Minibinder mutations against a LysR family regulator

The starting design is a 63-residue minibinder that lays a short strand and two helices against its target, a DNA-binding LysR family transcriptional regulator from Granulicella arctica (possibly just one domain of it). All structures and binding effects here are computed, not measured, and may be mistaken.

Target: MPLLASFMDRFPKVDVVLDLKDFANLSTHDWDVQLAAGILADSSHVARRITQISLRLYASAKYISRRGAPETFADLGQHDIVDKHWVNGISPWLDEAGTQQIAIKPRLVVNDMIAIVHAVREGAGIGWVPTLLAQQTYEADRLVTVLPYLKPAPIPVYAIFPRRRTASPKVRVFVDFLAEAFAARKLTHGRQE

Starting design: SPLFVLPRLLPEDDDATEEEILDFAMDQFRDFAKEAEAKGLEDSVAYASAKYLISFYKKKKAQ

The binder's strand lies by target Q34 and L35, and its first helix covers target V173, F174 and F177. Its second helix runs along the target from F177 to R185, while binder D43 and K60 form salt bridges with target R121 and E180. Each variant mutates the baseline, the best binder so far.

Q: Binder loop residue L9 rests on target F174, and A48 in the second helix grazes target Q136. Does L9->R + A48->P compromise recognition of the target?

A: No, predicted recognition improves, and both mutations enter the baseline. R9 only skims target D32, while P48 settles against target L132 and L133. The binder repositions, adding contacts with target I53, I114 and V117. Fuller hydrophobic coverage may explain the gain, but neither mutation can be credited alone.

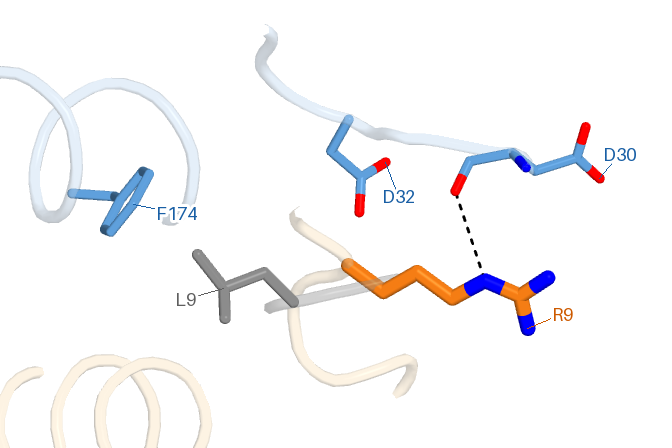
L9->R near target D30, D32 and F174, with the old side chain gray, the new one orange and target residues blue. Throughout, dashed lines are the polar contacts of just the one model drawn; some don't hold up in repeat predictions, and the text doesn't count them.

Q: F56, in the binder's second helix, lies against target F177, E180, A181 and A184. Is F56->H a good or bad idea for binding?

A: Neither, really. Predicted binding holds steady, and the baseline stays. Histidine keeps target F177 and A181, loses A184 and hydrogen-bonds to E180, plausibly trading some nonpolar contact for a polar one.

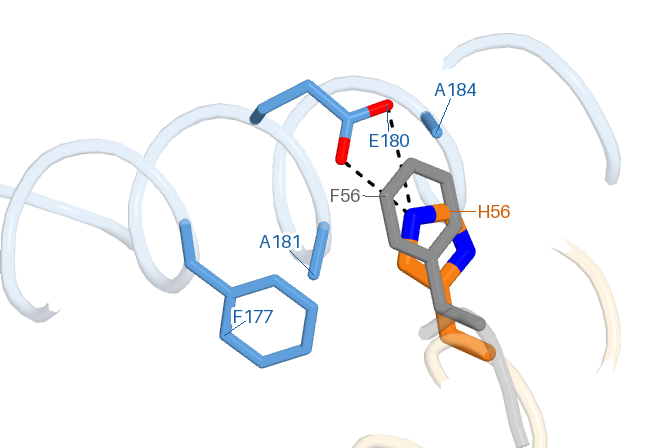
F56->H beside target F177, E180, A181 and A184.

Q: F32, in the binder's first helix, just brushes target L26. Compared with the baseline, does F32->Y improve binding?

A: No, computed binding is on a par, so F32 stays. Tyrosine finds no lasting partner, suggesting that its hydroxyl has little to offer here. Elsewhere, binder P7 gains target F174 and binder V5 loses target Q34.

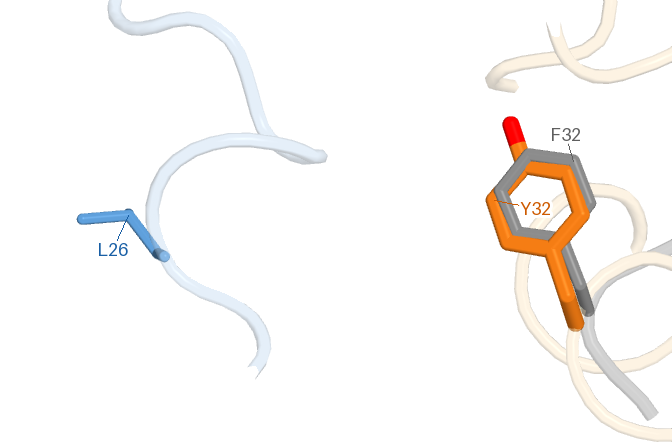
F32->Y near target L26.

Q: Binder loop residue D14 has no stable contact with the target. Claim: D14->E binds better than the baseline. Agree or disagree?

A: Disagree; it is predicted to bind worse and is dropped. Glutamate makes no stable contact either. Binder L6 and P7 gain target contacts while binder V5 loses one, which does not explain the decline. An effect on the loop's shape is possible.

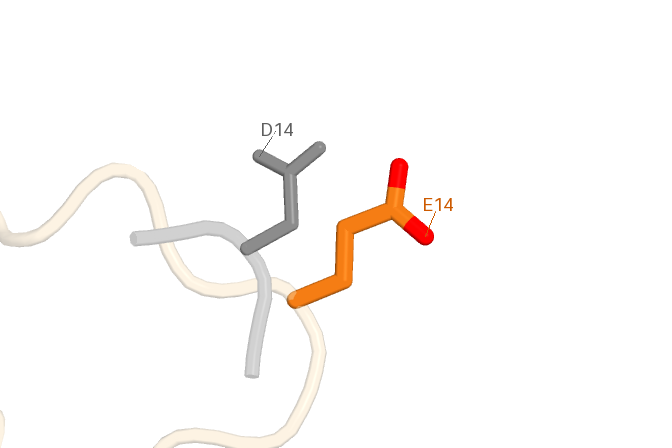
D14->E, with no target residue close enough to draw.

Q: T17, in the same binder loop, also lacks a steady partner on the target. Does T17->S compromise recognition?

A: No, modelled recognition is unaffected, and the baseline stands. Serine also stays clear of the target, so the missing methyl group probably matters little.

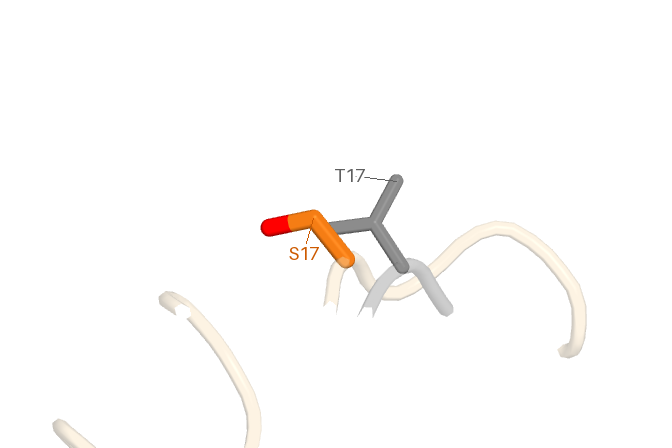
T17->S, with no target residue near enough to show.

Q: L22, in the binder's first helix, nestles against target V173, F174 and F177. L22->M: good idea or bad idea?

A: Bad idea; predicted binding drops, so leucine stays. Methionine reaches the same residues, but the binder moves and its I21 loses target V173. Branched leucine may seat the helix better than a longer, more flexible chain.

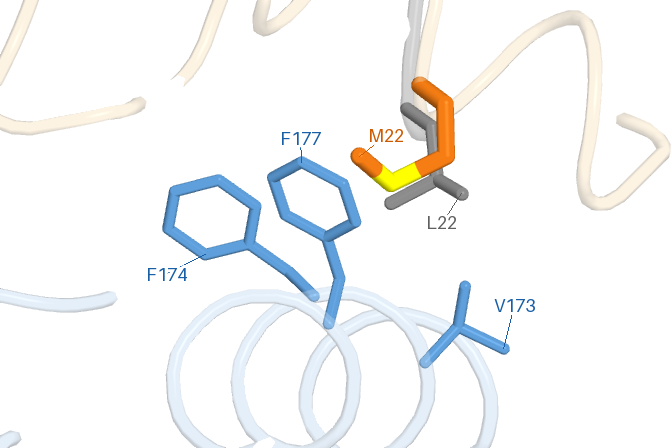
L22->M against target V173, F174 and F177.

Q: F4, on the binder's strand, leans on target L35. Does the F4->L version improve on the baseline?

A: No, computed binding declines, and F4 is kept. Leucine still meets target L35, but the binder shifts. Its L6 gains target Q34 and L35, while its V5, D43 and V45 lose target Q34, V117 and I53, respectively. The ring's bulk may help hold the whole binder in position.

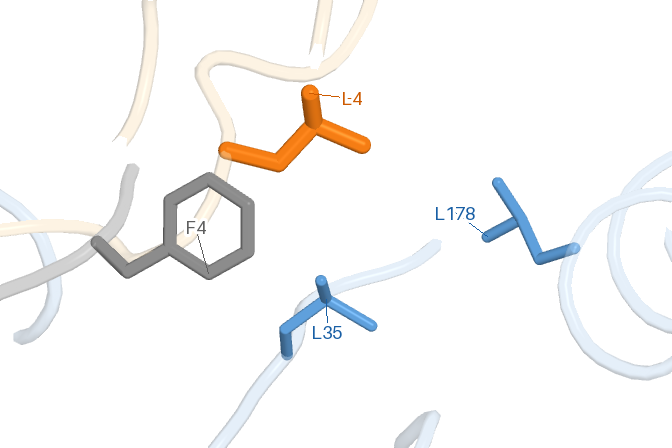
F4->L near target L35 and L178, with the old binder laid onto the new pose.

Q: Binder strand residue L3 grazes target A37, and A25 in the first helix sits against target F174. Claim: L3->S + A25->V beats the baseline. Agree or disagree?

A: Disagree; modelled binding is weaker, and neither mutation is kept. S3 only brushes target V17, L20, Q34 and A37, V25 still meets target F174, and the binder sits differently. Serine may give up useful hydrophobic bulk, or valine may crowd the helix contact; the pair cannot separate these causes.

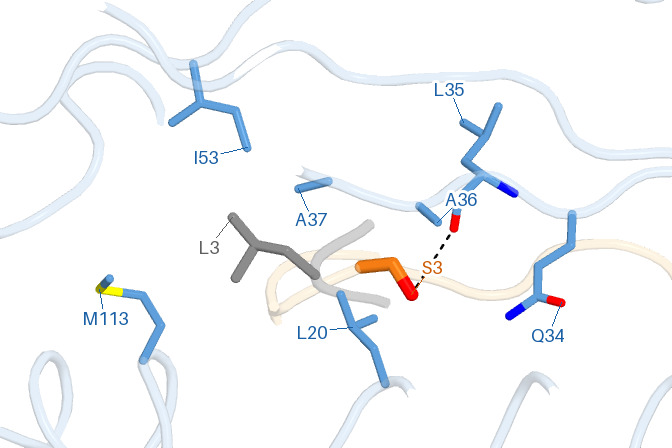
L3->S near target L20, Q34, L35, A36, A37, I53 and M113.

Q: Return to binder F4, the strand residue against target L35. Does F4->W compromise recognition?

A: No, predicted recognition is about the same, and the baseline is unchanged. Tryptophan only lightly touches target Q34 and L35. Since leucine kept the L35 contact yet fared worse, aromatic bulk seems to matter more than that particular contact.

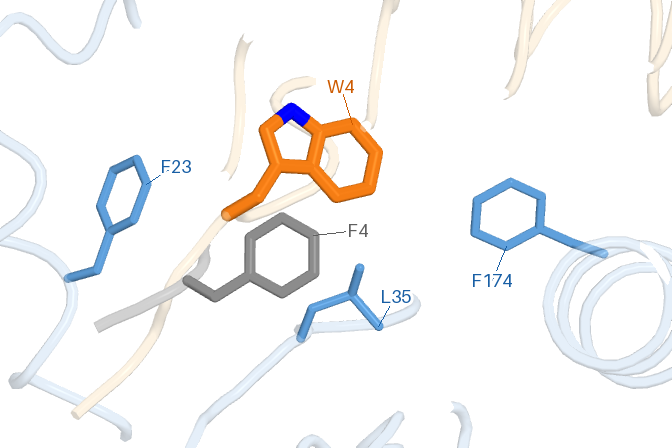
F4->W near target F23, L35 and F174, with the old binder overlaid on the new pose.

Q: Binder loop residue L10 rests against target K170 and makes a backbone hydrogen bond to target D32. Is L10->W a good or bad idea?

A: Bad idea; expected affinity falls, so L10 remains. Tryptophan keeps both interactions and also presses on target D32 and F174, while binder E12 gains a salt bridge to target R165. However, the binder shifts and its V45 loses target I53. The large ring may win local contacts at the expense of overall fit.

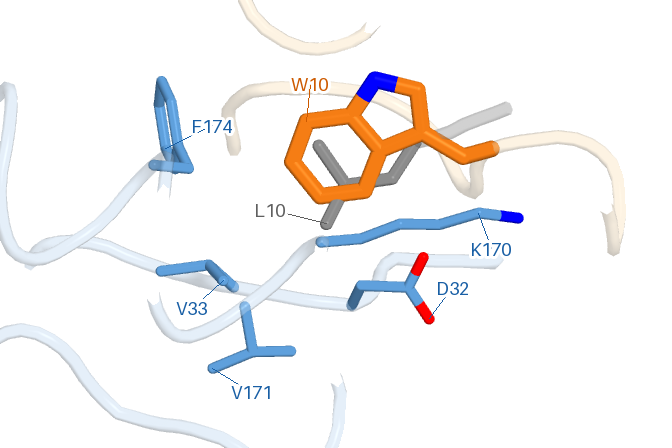
L10->W among target D32, V33, K170, V171 and F174.

Q: R8, on the binder's strand, makes only glancing contact with target D30, W31 and D32. Does R8->I improve binding over the baseline?

A: Yes, predicted binding improves greatly, and R8->I joins the baseline. I8 lies against target F174 and forms backbone-to-backbone hydrogen bonds with target D32 and V33. The binder resettles: its S1 hydrogen-bonds to target K84 and H85, though its L53 loses target F177. Isoleucine is hydrophobic and favors strand geometry, so it probably helps the binder pair with the target's strand.

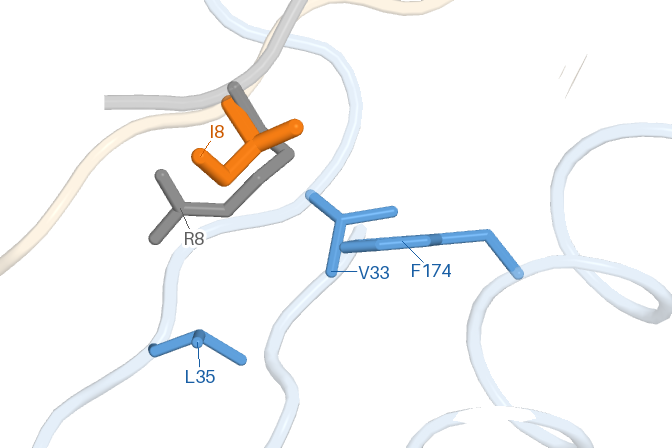
R8->I beside target V33, L35 and F174.

Q: Binder R9 now rests on target D30 and W31, and binder F56 on target F177, E180, A181 and A184. Claim: R9->Y + F56->L binds better than the baseline. Agree or disagree?

A: Disagree; it is computed to be about equal and is not adopted. Y9 keeps both partners and hydrogen-bonds to target D30. L56 retains only target A181, and binder K60 loses its salt bridge to target E180. Binder I8 and F29 gain target L35 and L178, respectively, so gains and losses may cancel.

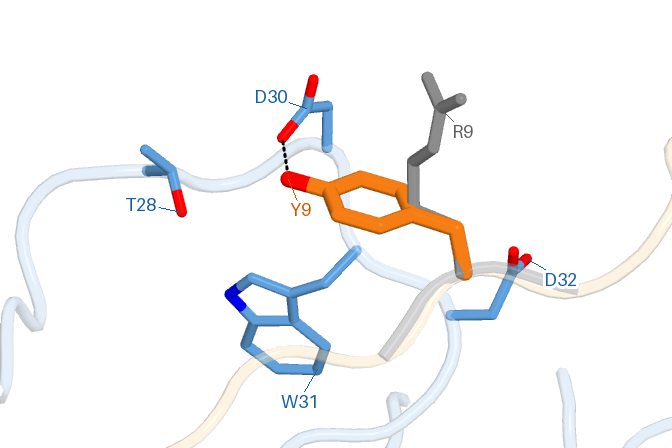
R9->Y near target T28, D30, W31 and D32.

Q: Binder R9 lies against target D30 and W31, while binder F32 now has no lasting target contact. Does R9->K + F32->Y compromise recognition?

A: No, modelled recognition holds, and the baseline stays. K9 keeps only target D30, and Y32 reaches target F23 and A24. Binder S44 swaps target I114 for a hydrogen bond to target D22, and binder L41 picks up I114. These exchanges may be too peripheral to matter.

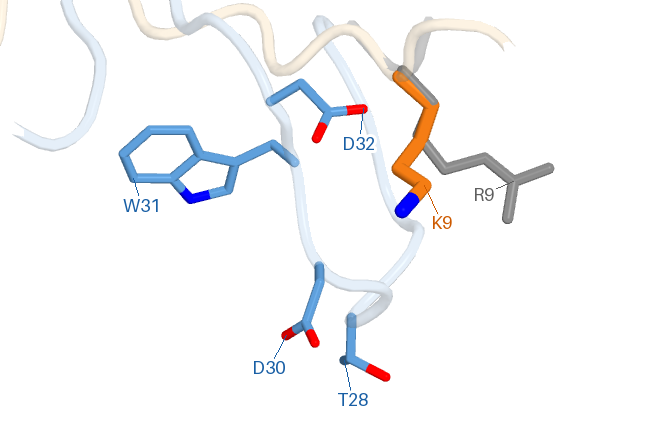
R9->K near target T28, D30, W31 and D32.

Q: Binder F32 has no firm partner, and V45 in the second helix touches target I53, P130 and L133. F32->Y + V45->P: good idea or bad idea?

A: Neither; predicted binding is level, so neither is kept. Y32 meets target F23, and P45 exchanges target I53 for M113 while holding the others. Proline is compact, nonpolar and often tolerated at a helix's start, which may let it stand in for valine.

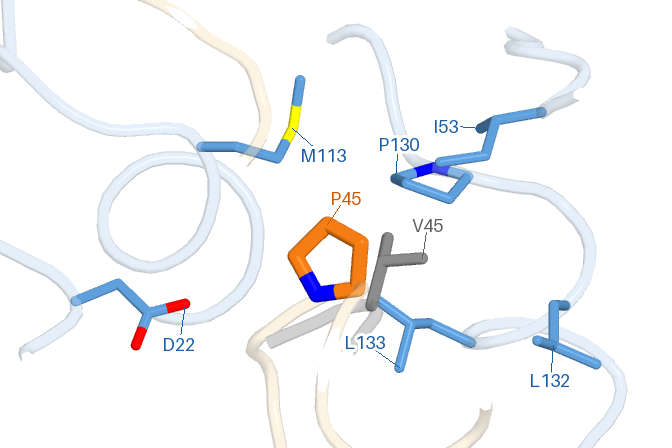
V45->P near target D22, I53, M113, P130, L132 and L133.

Q: Binder loop residue P2 skims target A37, G38, I39, K84 and V87, while binder P48 contacts target L132, L133 and Q136. Does P2->L + P48->Q improve on the baseline?

A: No, computed binding is comparable, and the baseline stands. L2 lies against target A36 and G38, and Q48 keeps the target leucines, so proline seems dispensable there. Binder S1 trades its hydrogen bonds with target K84 and H85 for backbone pairing with target I39, perhaps an even exchange.

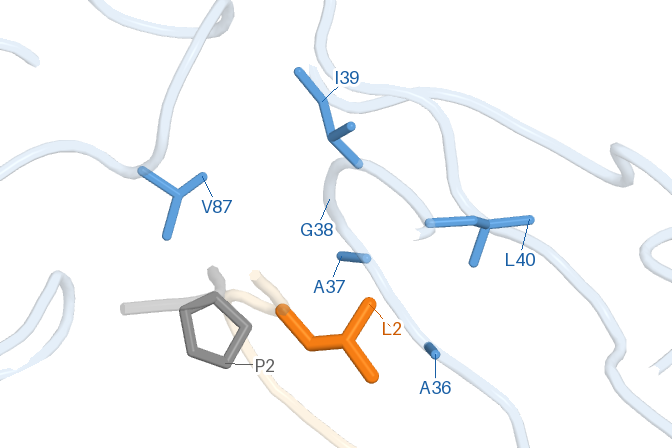
P2->L near target A36, A37, G38, I39, L40 and V87.

The best design carries R8->I + L9->R + A48->P and is predicted to bind far better than the start, with a confidently modelled interface.

Final design: SPLFVLPIRLPEDDDATEEEILDFAMDQFRDFAKEAEAKGLEDSVAYPSAKYLISFYKKKKAQ

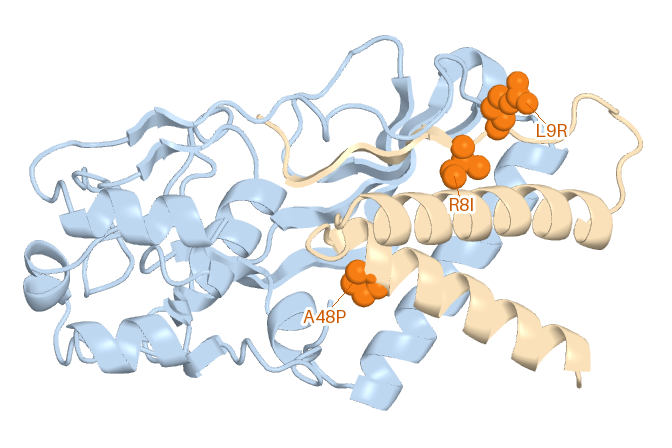
The final complex, with the target pale blue, the binder pale orange and the side chains that differ from the start as orange spheres.

The predictions favor a binder strand that pairs with the target backbone from D32 to A37, with an aromatic residue at binder position 4 and isoleucine at 8, reaching target F174. Around target K170, V173, F174 and F177, they favor leucine at binder positions 10 and 22. Binder positions 45 and 48 need to cover the patch around target L133, which valine and proline do. Binder Y52, L53 and F56 line the target from F177 to R185, and binder D43 keeps its salt bridge to target R121, although of these only 56 is varied.

Binder positions 9, 17, 32 and 56 appear tolerant of the substitutions tried. The predictions argue against arginine at 8, leucine at 4, tryptophan at 10, methionine at 22, glutamate at 14, and serine at 3 combined with valine at 25. They favor a well-seated strand and helices over extra contacts alone.